The target is an antibiotic biosynthesis monooxygenase from the Terrabacteria group, possibly a single domain of the full protein. The site spans helices rich in charged residues and neighbouring strands that mix hydrophobic and polar side chains.

Target sequence: MYGLHGRIVATPGGGDALVALLLEGADGLADMESCRLYVISRDLKDPDAAWITEVWTDRAAHDASLKDERVREVIRRARPLIASMSDSMELVPVGGKGL

The binder is a nanobody, which starts as: QVQLVESGGGLVQAGGSLRLSCAASGNLSGIGLYGWYRQTPGSQRELVATILKIKDDSAGNTNYVDSVKGRFTISGDNAKNTVYLQMSSLKPEDTAVYYCNLWELLSLSRLAGEYWGQGTQVTVSS

Here is the predicted structure of the unmutated complex.
């Protein structure tokens, strides 16, 4: 399995709009069985920050998803809402509840 | 690793045109979201235009802020690893330092790199 975990900070006051857009993106993944987990979380310490946690069957499946036009549209719409991105990491999920 | 170098700035009269270039050294490992930003003294950098470039896709998807729609065009040349901003019908309020920015994404949750150019001055006289 292939995992991703990262933090996105919206422009000031833009946290709600960013989360709404990320949830739209997550809904577009519902028919992708290769995406095992896609969780959008608010940062408890910063109302303009969100976290994305992803688990895919493999890296190639994740990389192929970037060619999906629904994913590309979310990326295009997200860019003006994003002030910074940080704390990203690649992971090898080894198991756990919910997977 | 990617380095961005802007060029093409200068002094121009109102109504004139300039073409900014942003040459990138190196290759993207993911998708590239290029942007042109501008900044006046005492203000924050503002987004002007973006183009989404995907490694295996020749089509670029563009977006513009309302103040430049119809006057500015962002484009790319994959063979030269270069992004352009064609500016037409220039106004004195377009006077700023223009910066090229690149977000190299492996996903919305992973930024592989963020790169800024040094900036190029655009001055539009009345």
């Amino acid at each position: 399995m292939y995992g991703l975990h990262g933090r996105i900070v919206a422009t000031p006051g833009g946290g709600d709009a960013l989360v709404a857009l990320l949830l739209e993106g997550a809904d577009g993944l519902a028919d992708m069985e290769s995406c095992r987990l896609y969780v959008i979380s608010r940062d408890l310490k910063d109302p303009d920050a969100a976290w994305i946690t992803e688990v895919w069957t493999d890296r190639a499946a994740h990389d192929a998803s970037l060619k999906d036009e629904r994913v590309r549209e979310v990326i295009r719409r997200a860019r003006p809402l994003i002030a910074s991105m940080s704390d990203s990491m690649e992971l090898v999920p080894v198991g756990g509840k919910g997977l | 690793q990617v380095q961005l170098v802007e060029s093409g700035g200068g002094l121009v009269q109102a109504g004139g045109s300039l073409r900014l270039s942003c040459a990138a050294s190196g290759n993207l490992s993911g998708i590239g979201l290029y942007g042109w930003y501008r900044q006046t003294p005492g203000s924050q950098r503002e987004l002007v235009a973006t183009i989404l470039k995907i490694k295996d896709d020749s089509a670029g998807n563009t977006n513009y802020v309302d103040s430049v729609k119809g006057r500015f065009t962002i484009s790319g040349d994959n063979a030269k690893n270069t992004v352009y901003l064609q500016m037409s019908s220039l106004k004195p309020e377009d006077t700023a330092v223009y910066y090229c920015n690149l977000w190299e994404l492996l996903s919305l949750s992973r930024l592989a790199g963020e790169y800024w150019g040094q900036g190029t001055q655009v001055t539009v006289s009345s």

Numbering runs sequentially along each chain, with no antibody scheme. All structures are computed, and each effect on binding is a prediction drawn from the modelled interface rather than a measurement.

At the start, the nanobody's CDR1, CDR2 and nearby framework face the target helix around Arg72, Ile75 and Arg79, while CDR3 reaches onto the strands. Each round makes replacements in the baseline, the best nanobody so far.

What does W103E do, given that this CDR3 tryptophan rests against target Arg79, Ile82, Ser84 and Met85? It is predicted to weaken binding and is dropped. The variant cannot be placed reliably, so its contacts are unknown. Glutamate probably covers this partly hydrophobic patch poorly, even with an arginine nearby.

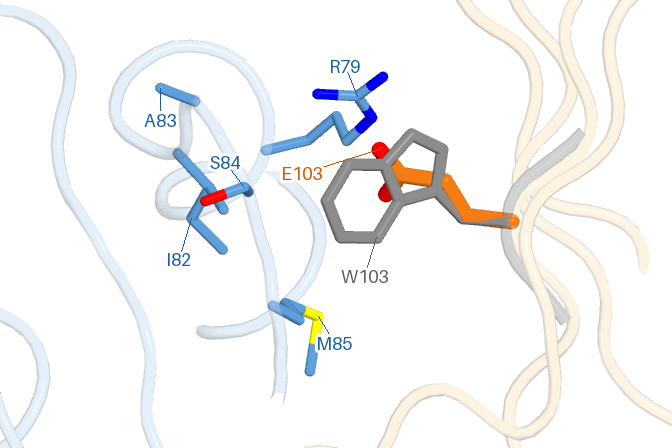
W103E is overlaid on the earlier pose, with the old side chain gray, the new one orange, and target residues including Arg79, Ile82 and Met85 blue. Here and below, any dashes link polar atoms that lie close in one sampled model; the text counts only contacts that most of the models share.

Binder Leu52 in CDR2 touches target Arg72 and Arg76, and Leu108 in CDR3 touches target Ile75. How does L52E/L108Y fare? Predicted binding is reduced, so both leucines stay. No dependable structure emerges. Losing either aliphatic contact could be responsible.

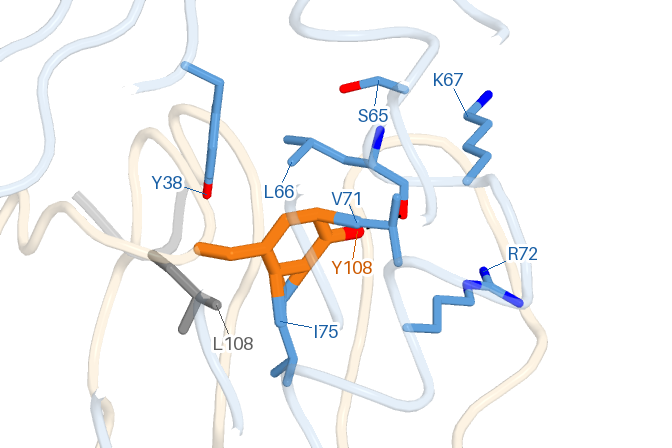
L108Y is shown with target Tyr38, Leu66, Arg72 and Ile75.

What follows from L105E, at a CDR3 leucine lying on target Met85? The replacement is predicted to weaken binding and is discarded. Its pose is uncertain, but a carboxylate would plausibly shed water beside methionine and receive little in return.

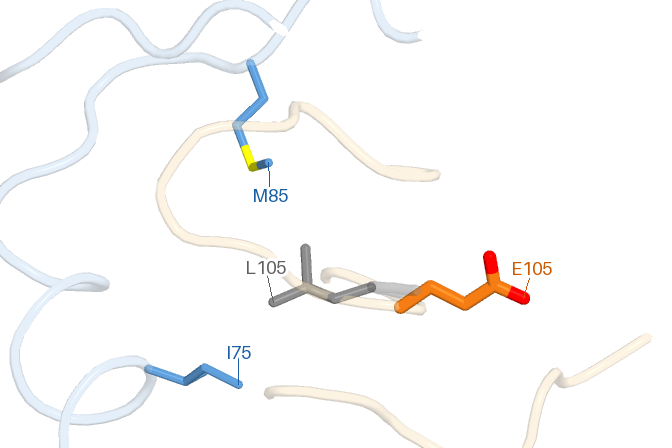
L105E is laid onto the earlier pose beside target Ile75 and Met85.

Binder Trp103 covers the target patch from Arg79 to Met85, while Ser109 in CDR3 touches target Ile52 and hydrogen-bonds to Glu54. What comes of W103Y/S109Y? Predicted binding is reduced, and the baseline stands. With no trustworthy pose, crowding by tyrosine at 109 is only a guess, and the change at 103 may contribute.

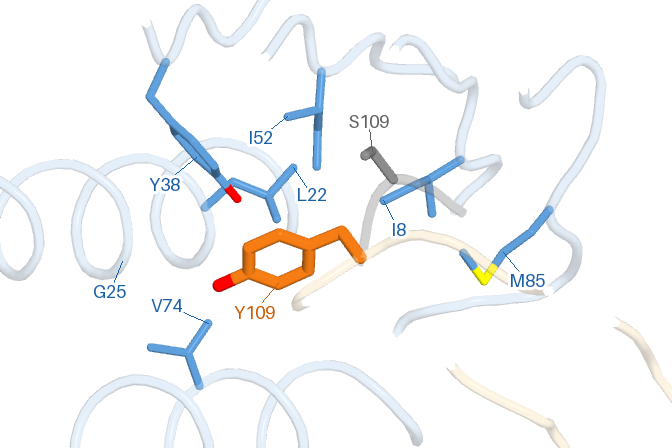
S109Y is superimposed on the earlier pose among target Ile8, Leu22, Tyr38 and Ile52.

How about D57Y/S109R, replacing the CDR2 aspartate that pairs with target Arg72 and the serine beside target Ile52 and Glu54? This pair is predicted to weaken binding and is not kept. Its placement is unresolved. Either a lost salt bridge or excess bulk at 109 could explain the result.

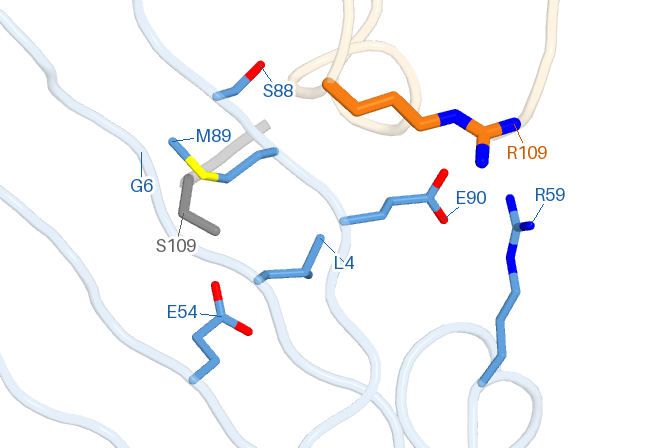
S109R is overlaid on the earlier pose near target Leu4, Glu54, Arg59 and Glu90.

Binder Arg110 lies against target Leu4 and Ser88 and forms a salt bridge with Glu90, close to the target's Arg59. What if it changes along with Ser109, the partner of target Ile52 and Glu54, in S109A/R110V? Predicted binding is improved, making this the baseline. Ala109 fits against target Gly6, Ile8 and Ile52, and Val110 against target Leu4, His5 and Ser88. Binder Leu106 also gains contact with target Leu4 and Glu90. Compact nonpolar packing and less charge repulsion may outweigh the lost polar bonds, though neither replacement is isolated.

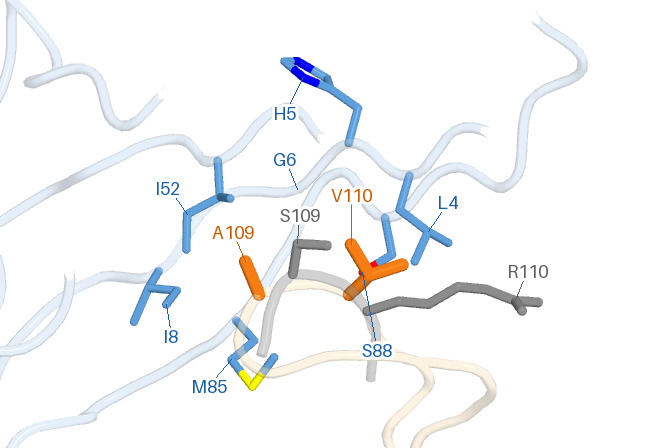
S109A/R110V is shown with target Leu4, His5, Gly6, Ile8, Ile52 and Ser88.

In this baseline, binder Asp56 forms a salt bridge with target Arg72, and Leu106 touches target Leu4 and Glu90, with a backbone hydrogen bond to His62. What does D56E/L106T do? Predicted binding is essentially unchanged, so the baseline stays. Glu56 finds no stable partner, and Thr106 keeps only target Glu90. Gains elsewhere, such as binder Asn101 bonding to target Arg79, may offset the losses.

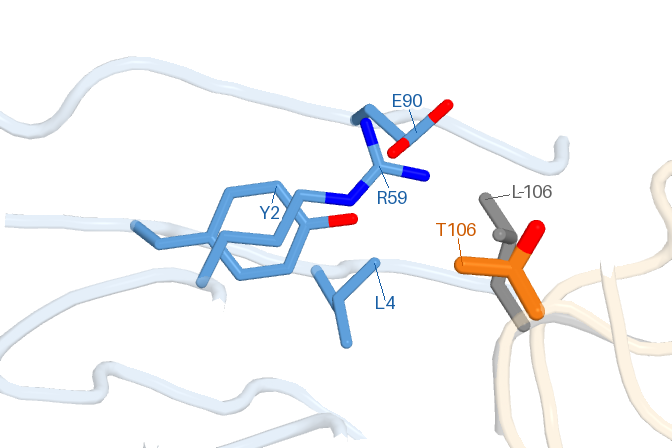
L106T appears beside target Tyr2, Leu4, Arg59 and Glu90.

What is the effect of I31V, where the CDR1 isoleucine leans on target Leu66? It leaves predicted binding about the same and is not adopted. Valine still reaches that leucine, suggesting the extra carbon matters little.

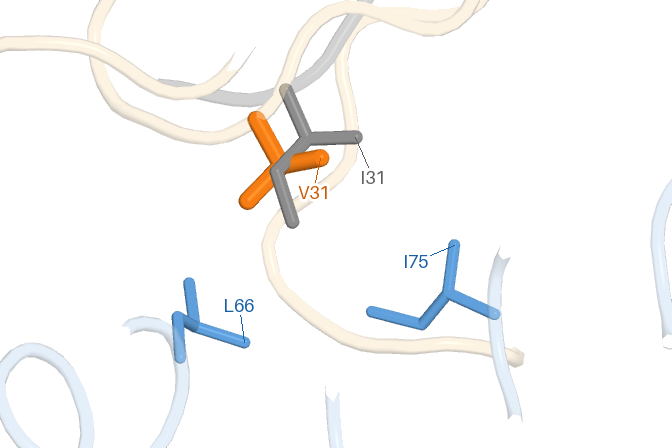
I31V is drawn with target Leu66 and Ile75.

Binder Leu33 contacts target Arg79, and binder Ser107 hydrogen-bonds to target Glu54. Where does L33V/S107I lead? Predicted binding is sharply reduced, and the pair is rejected. No reliable pose is available to explain it. Valine may be too short at 33, or isoleucine too bulky beside the target's glutamate.

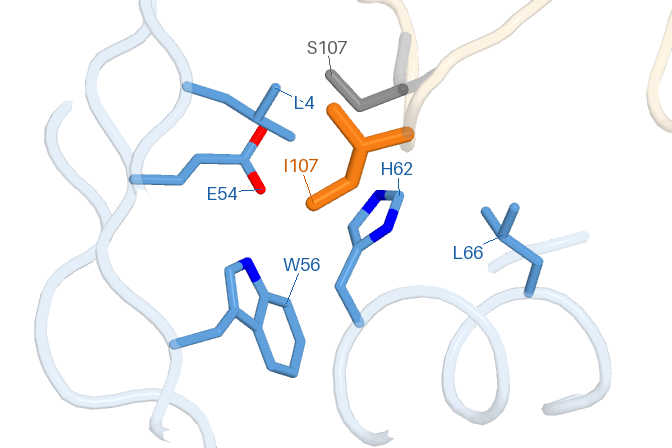
S107I is shown among target Leu4, Glu54, Trp56, His62 and Leu66.

What happens with W103F/L111Y, when Trp103 covers the target patch around Ile82, and Leu111 touches target Met85 and makes a backbone hydrogen bond to Ser88? Predicted binding holds level, and neither replacement is kept. Phe103 has no persistent contact, while Tyr111 preserves the leucine's interactions and adds packing on target Ser88. Either the tryptophan is dispensable or the tyrosine compensates.

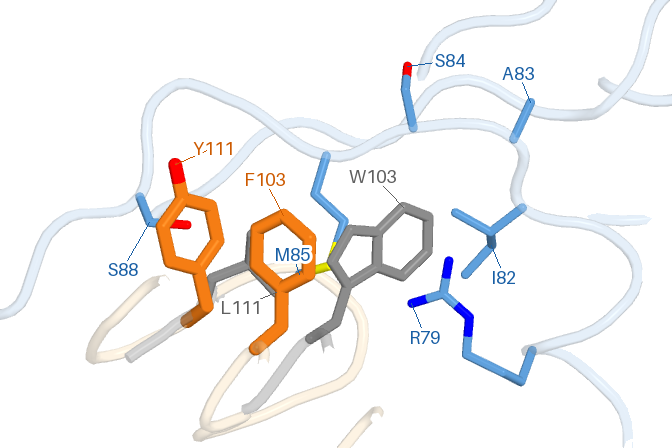
W103F/L111Y appears with target Arg79, Ile82, Met85 and Ser88.

Binder Leu106 meets target Leu4, His62 and Glu90, and binder Leu111 meets target Met85 and Ser88. How does L106I/L111P compare? There is no clear change in predicted binding, and the baseline remains. Ile106 retains target Glu90 and Pro111 retains target Met85. Their backbone hydrogen bonds disappear, which suggests these are not essential.

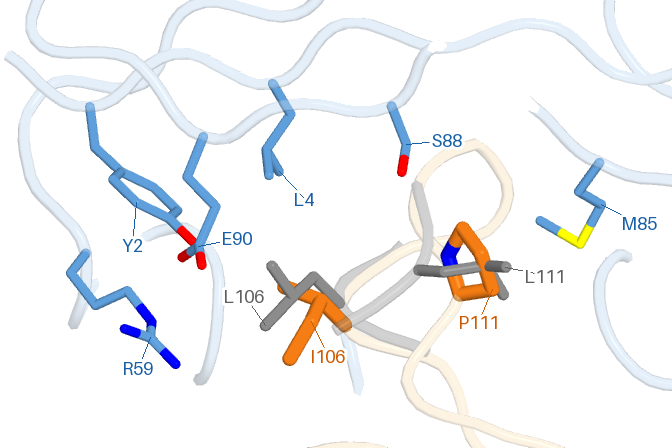
L106I/L111P is drawn beside target Leu4, Met85, Ser88 and Glu90.

What about L33I/I54V, at binder residues resting on target Arg79 and Arg72, respectively? The pair is predicted to strengthen binding greatly and enters the baseline. Both keep their partners, with Ile33 adding target Ile75 and Val54 adding target Leu66. Binder Asn61 also gains a hydrogen bond to target Glu69. The reshaped side chains seem to seat the loops better on the helices, although their shares cannot be separated.

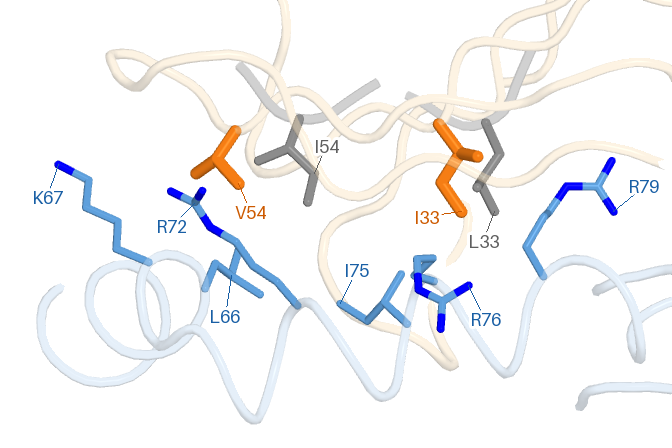
L33I/I54V is shown against target Leu66, Arg72, Ile75 and Arg79.

Binder Leu106 still sits against target Leu4 and Glu90, with its backbone bond to His62. What does L106D bring? Predicted binding is reduced, so leucine stays. Aspartate keeps the backbone bond but loses the packing and puts a negative charge near target Glu90. Since threonine and isoleucine are tolerated in earlier pairs, repulsion is the likely cause.

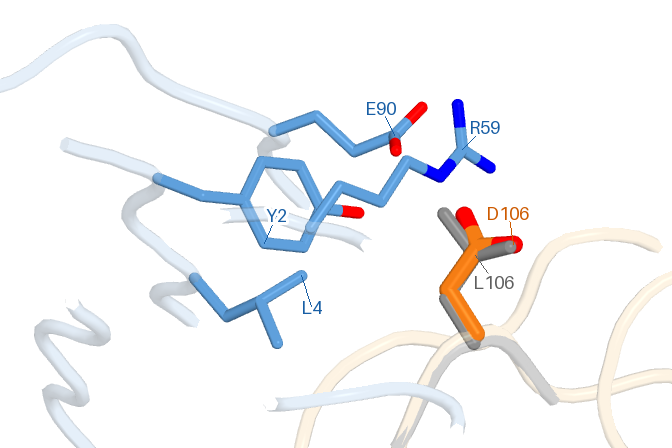
L106D appears near target Tyr2, Leu4, Arg59 and Glu90.

Gly30 in CDR1 only grazes target Leu66. How does G30R turn out? It is predicted to strengthen binding and is carried forward. Arginine forms salt bridges with target Asp63 and Glu90, hydrogen-bonds to Tyr2 and lies along Arg59 and Leu66. These gains apparently exceed the cost of approaching the target's positive Arg59.

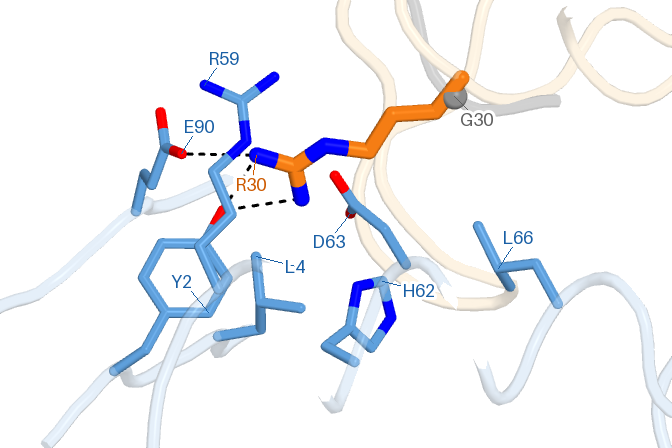
G30R is drawn among target Tyr2, Arg59, Asp63, Leu66 and Glu90.

What results from L52W/V110A, with Leu52 now against target Arg72 and Ile75, and Val110 against target Leu4, His5 and Ser88? Predicted binding is greatly reduced, and both replacements are discarded. Trp52 and Ala110 merely brush the target, and binder Asn61 and Asn63 lose their hydrogen bonds to it. Tryptophan may push the helix away, while alanine may be too small for its place on the strands.

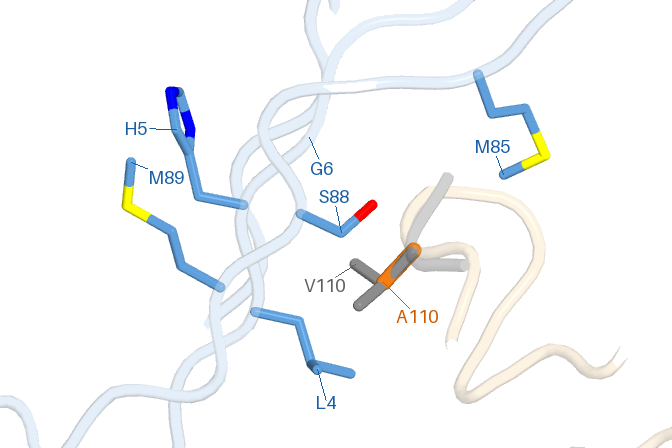
V110A is shown with target Leu4, His5, Met85 and Ser88.

Binder Leu108 nestles among target Leu22, Ile75 and Ala78. What does L108S do? It is predicted to weaken binding, and the baseline holds. Serine hydrogen-bonds to target Tyr38 and still touches Ile75, but loses Leu22 and Ala78. The new bond probably cannot repay the lost hydrophobic packing.

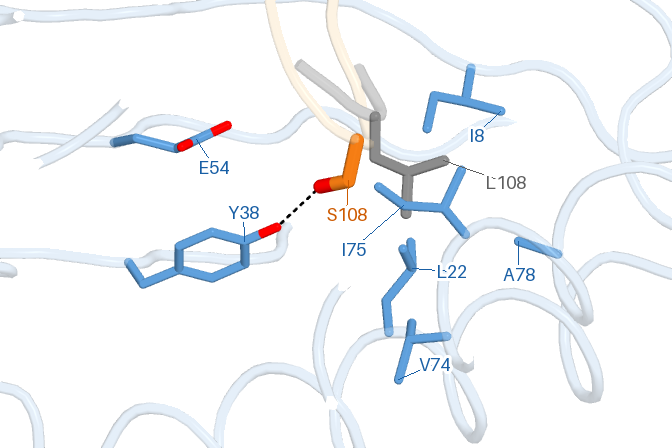
L108S appears among target Leu22, Tyr38, Ile75 and Ala78.

How does R30L/V110K fare, replacing the arginine paired with target Asp63 and Glu90 and the valine on target Leu4, His5 and Ser88? Predicted binding is reduced, so neither is retained. Leu30 touches target Asp63 and Leu66 but cannot form salt bridges. Lys110 hydrogen-bonds to target Ser88, while neighbouring Ala109 loses target Gly6 and Ile8. Lost charge pairing and disturbed CDR3 packing may both contribute.

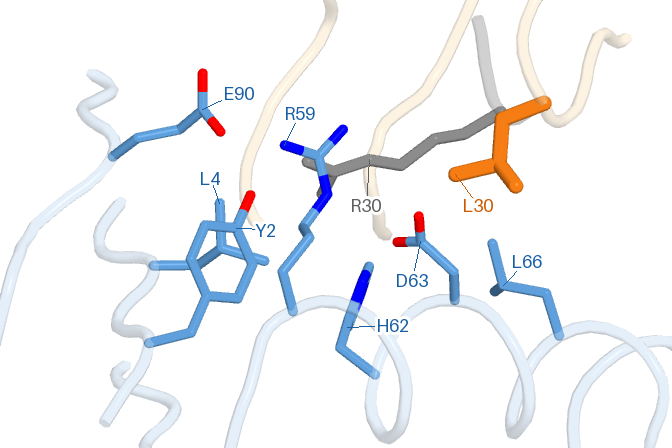
R30L is drawn beside target Tyr2, Asp63, Leu66 and Glu90.

Binder Ile31 touches target Leu66, and binder Ser107 hydrogen-bonds to target Glu54. What comes of I31F/S107G? Predicted binding is improved, and the pair joins the baseline. Phe31 spans target Leu66 and Ile75, Gly107 only skims the surface, and binder Leu108 gains target Ile52. The ring may add useful packing, or glycine may let CDR3 settle, but this round cannot distinguish the two.

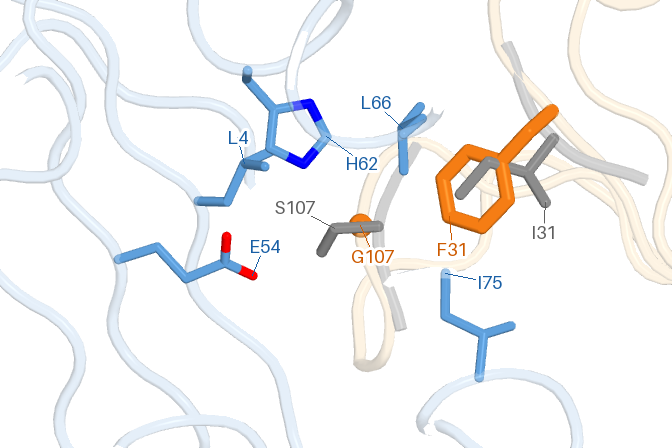
I31F/S107G is shown with target Leu4, Glu54, His62, Leu66 and Ile75.

The best design overall carries G30R/I31F/L33I/I54V/S107G/S109A/R110V, and its predicted binding is greatly improved over the start.

Its sequence is: QVQLVESGGGLVQAGGSLRLSCAASGNLSRFGIYGWYRQTPGSQRELVATILKVKDDSAGNTNYVDSVKGRFTISGDNAKNTVYLQMSSLKPEDTAVYYCNLWELLGLAVLAGEYWGQGTQVTVSS

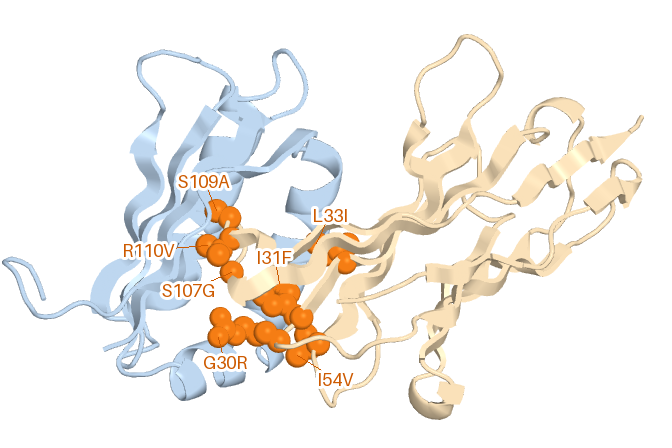
The whole final complex shows the target in pale blue and the binder in pale orange, with side chains that differ from the start as orange spheres.

Against the target's helices, the predictions favor well-fitted hydrophobic side chains. Binder Phe31, Ile33, Leu52 and Val54 cover target Leu66, Ile75 and the flanking arginines, while Leu108 fills the patch by target Leu22 and Ala78. Polar contacts surround this core: binder Arg30 pairs with target Asp63 and Glu90, binder Asp57 pairs with target Arg72, and framework Tyr37, Asn61 and Asn63 supply hydrogen bonds.

On the strands, they favor a compact, nonpolar CDR3 with Gly107, Ala109 and Val110, plus Trp103 and Leu105 against target Met85. Binder positions 106 and 111 accept some uncharged alternatives. The evidence is most direct for Arg30, Leu105 and Leu108, each tested alone, whereas the preferences at 33, 52, 54, 107, 109 and 110, and for phenylalanine at 31, rest on paired replacements.

The predictions disfavor acidic residues at binder positions 103, 105 and 106, and serine in place of Leu108. Less certainly, they also argue against bulk at 107 or 109, glutamate or tryptophan at 52, and shrinking Ile33 or Val110.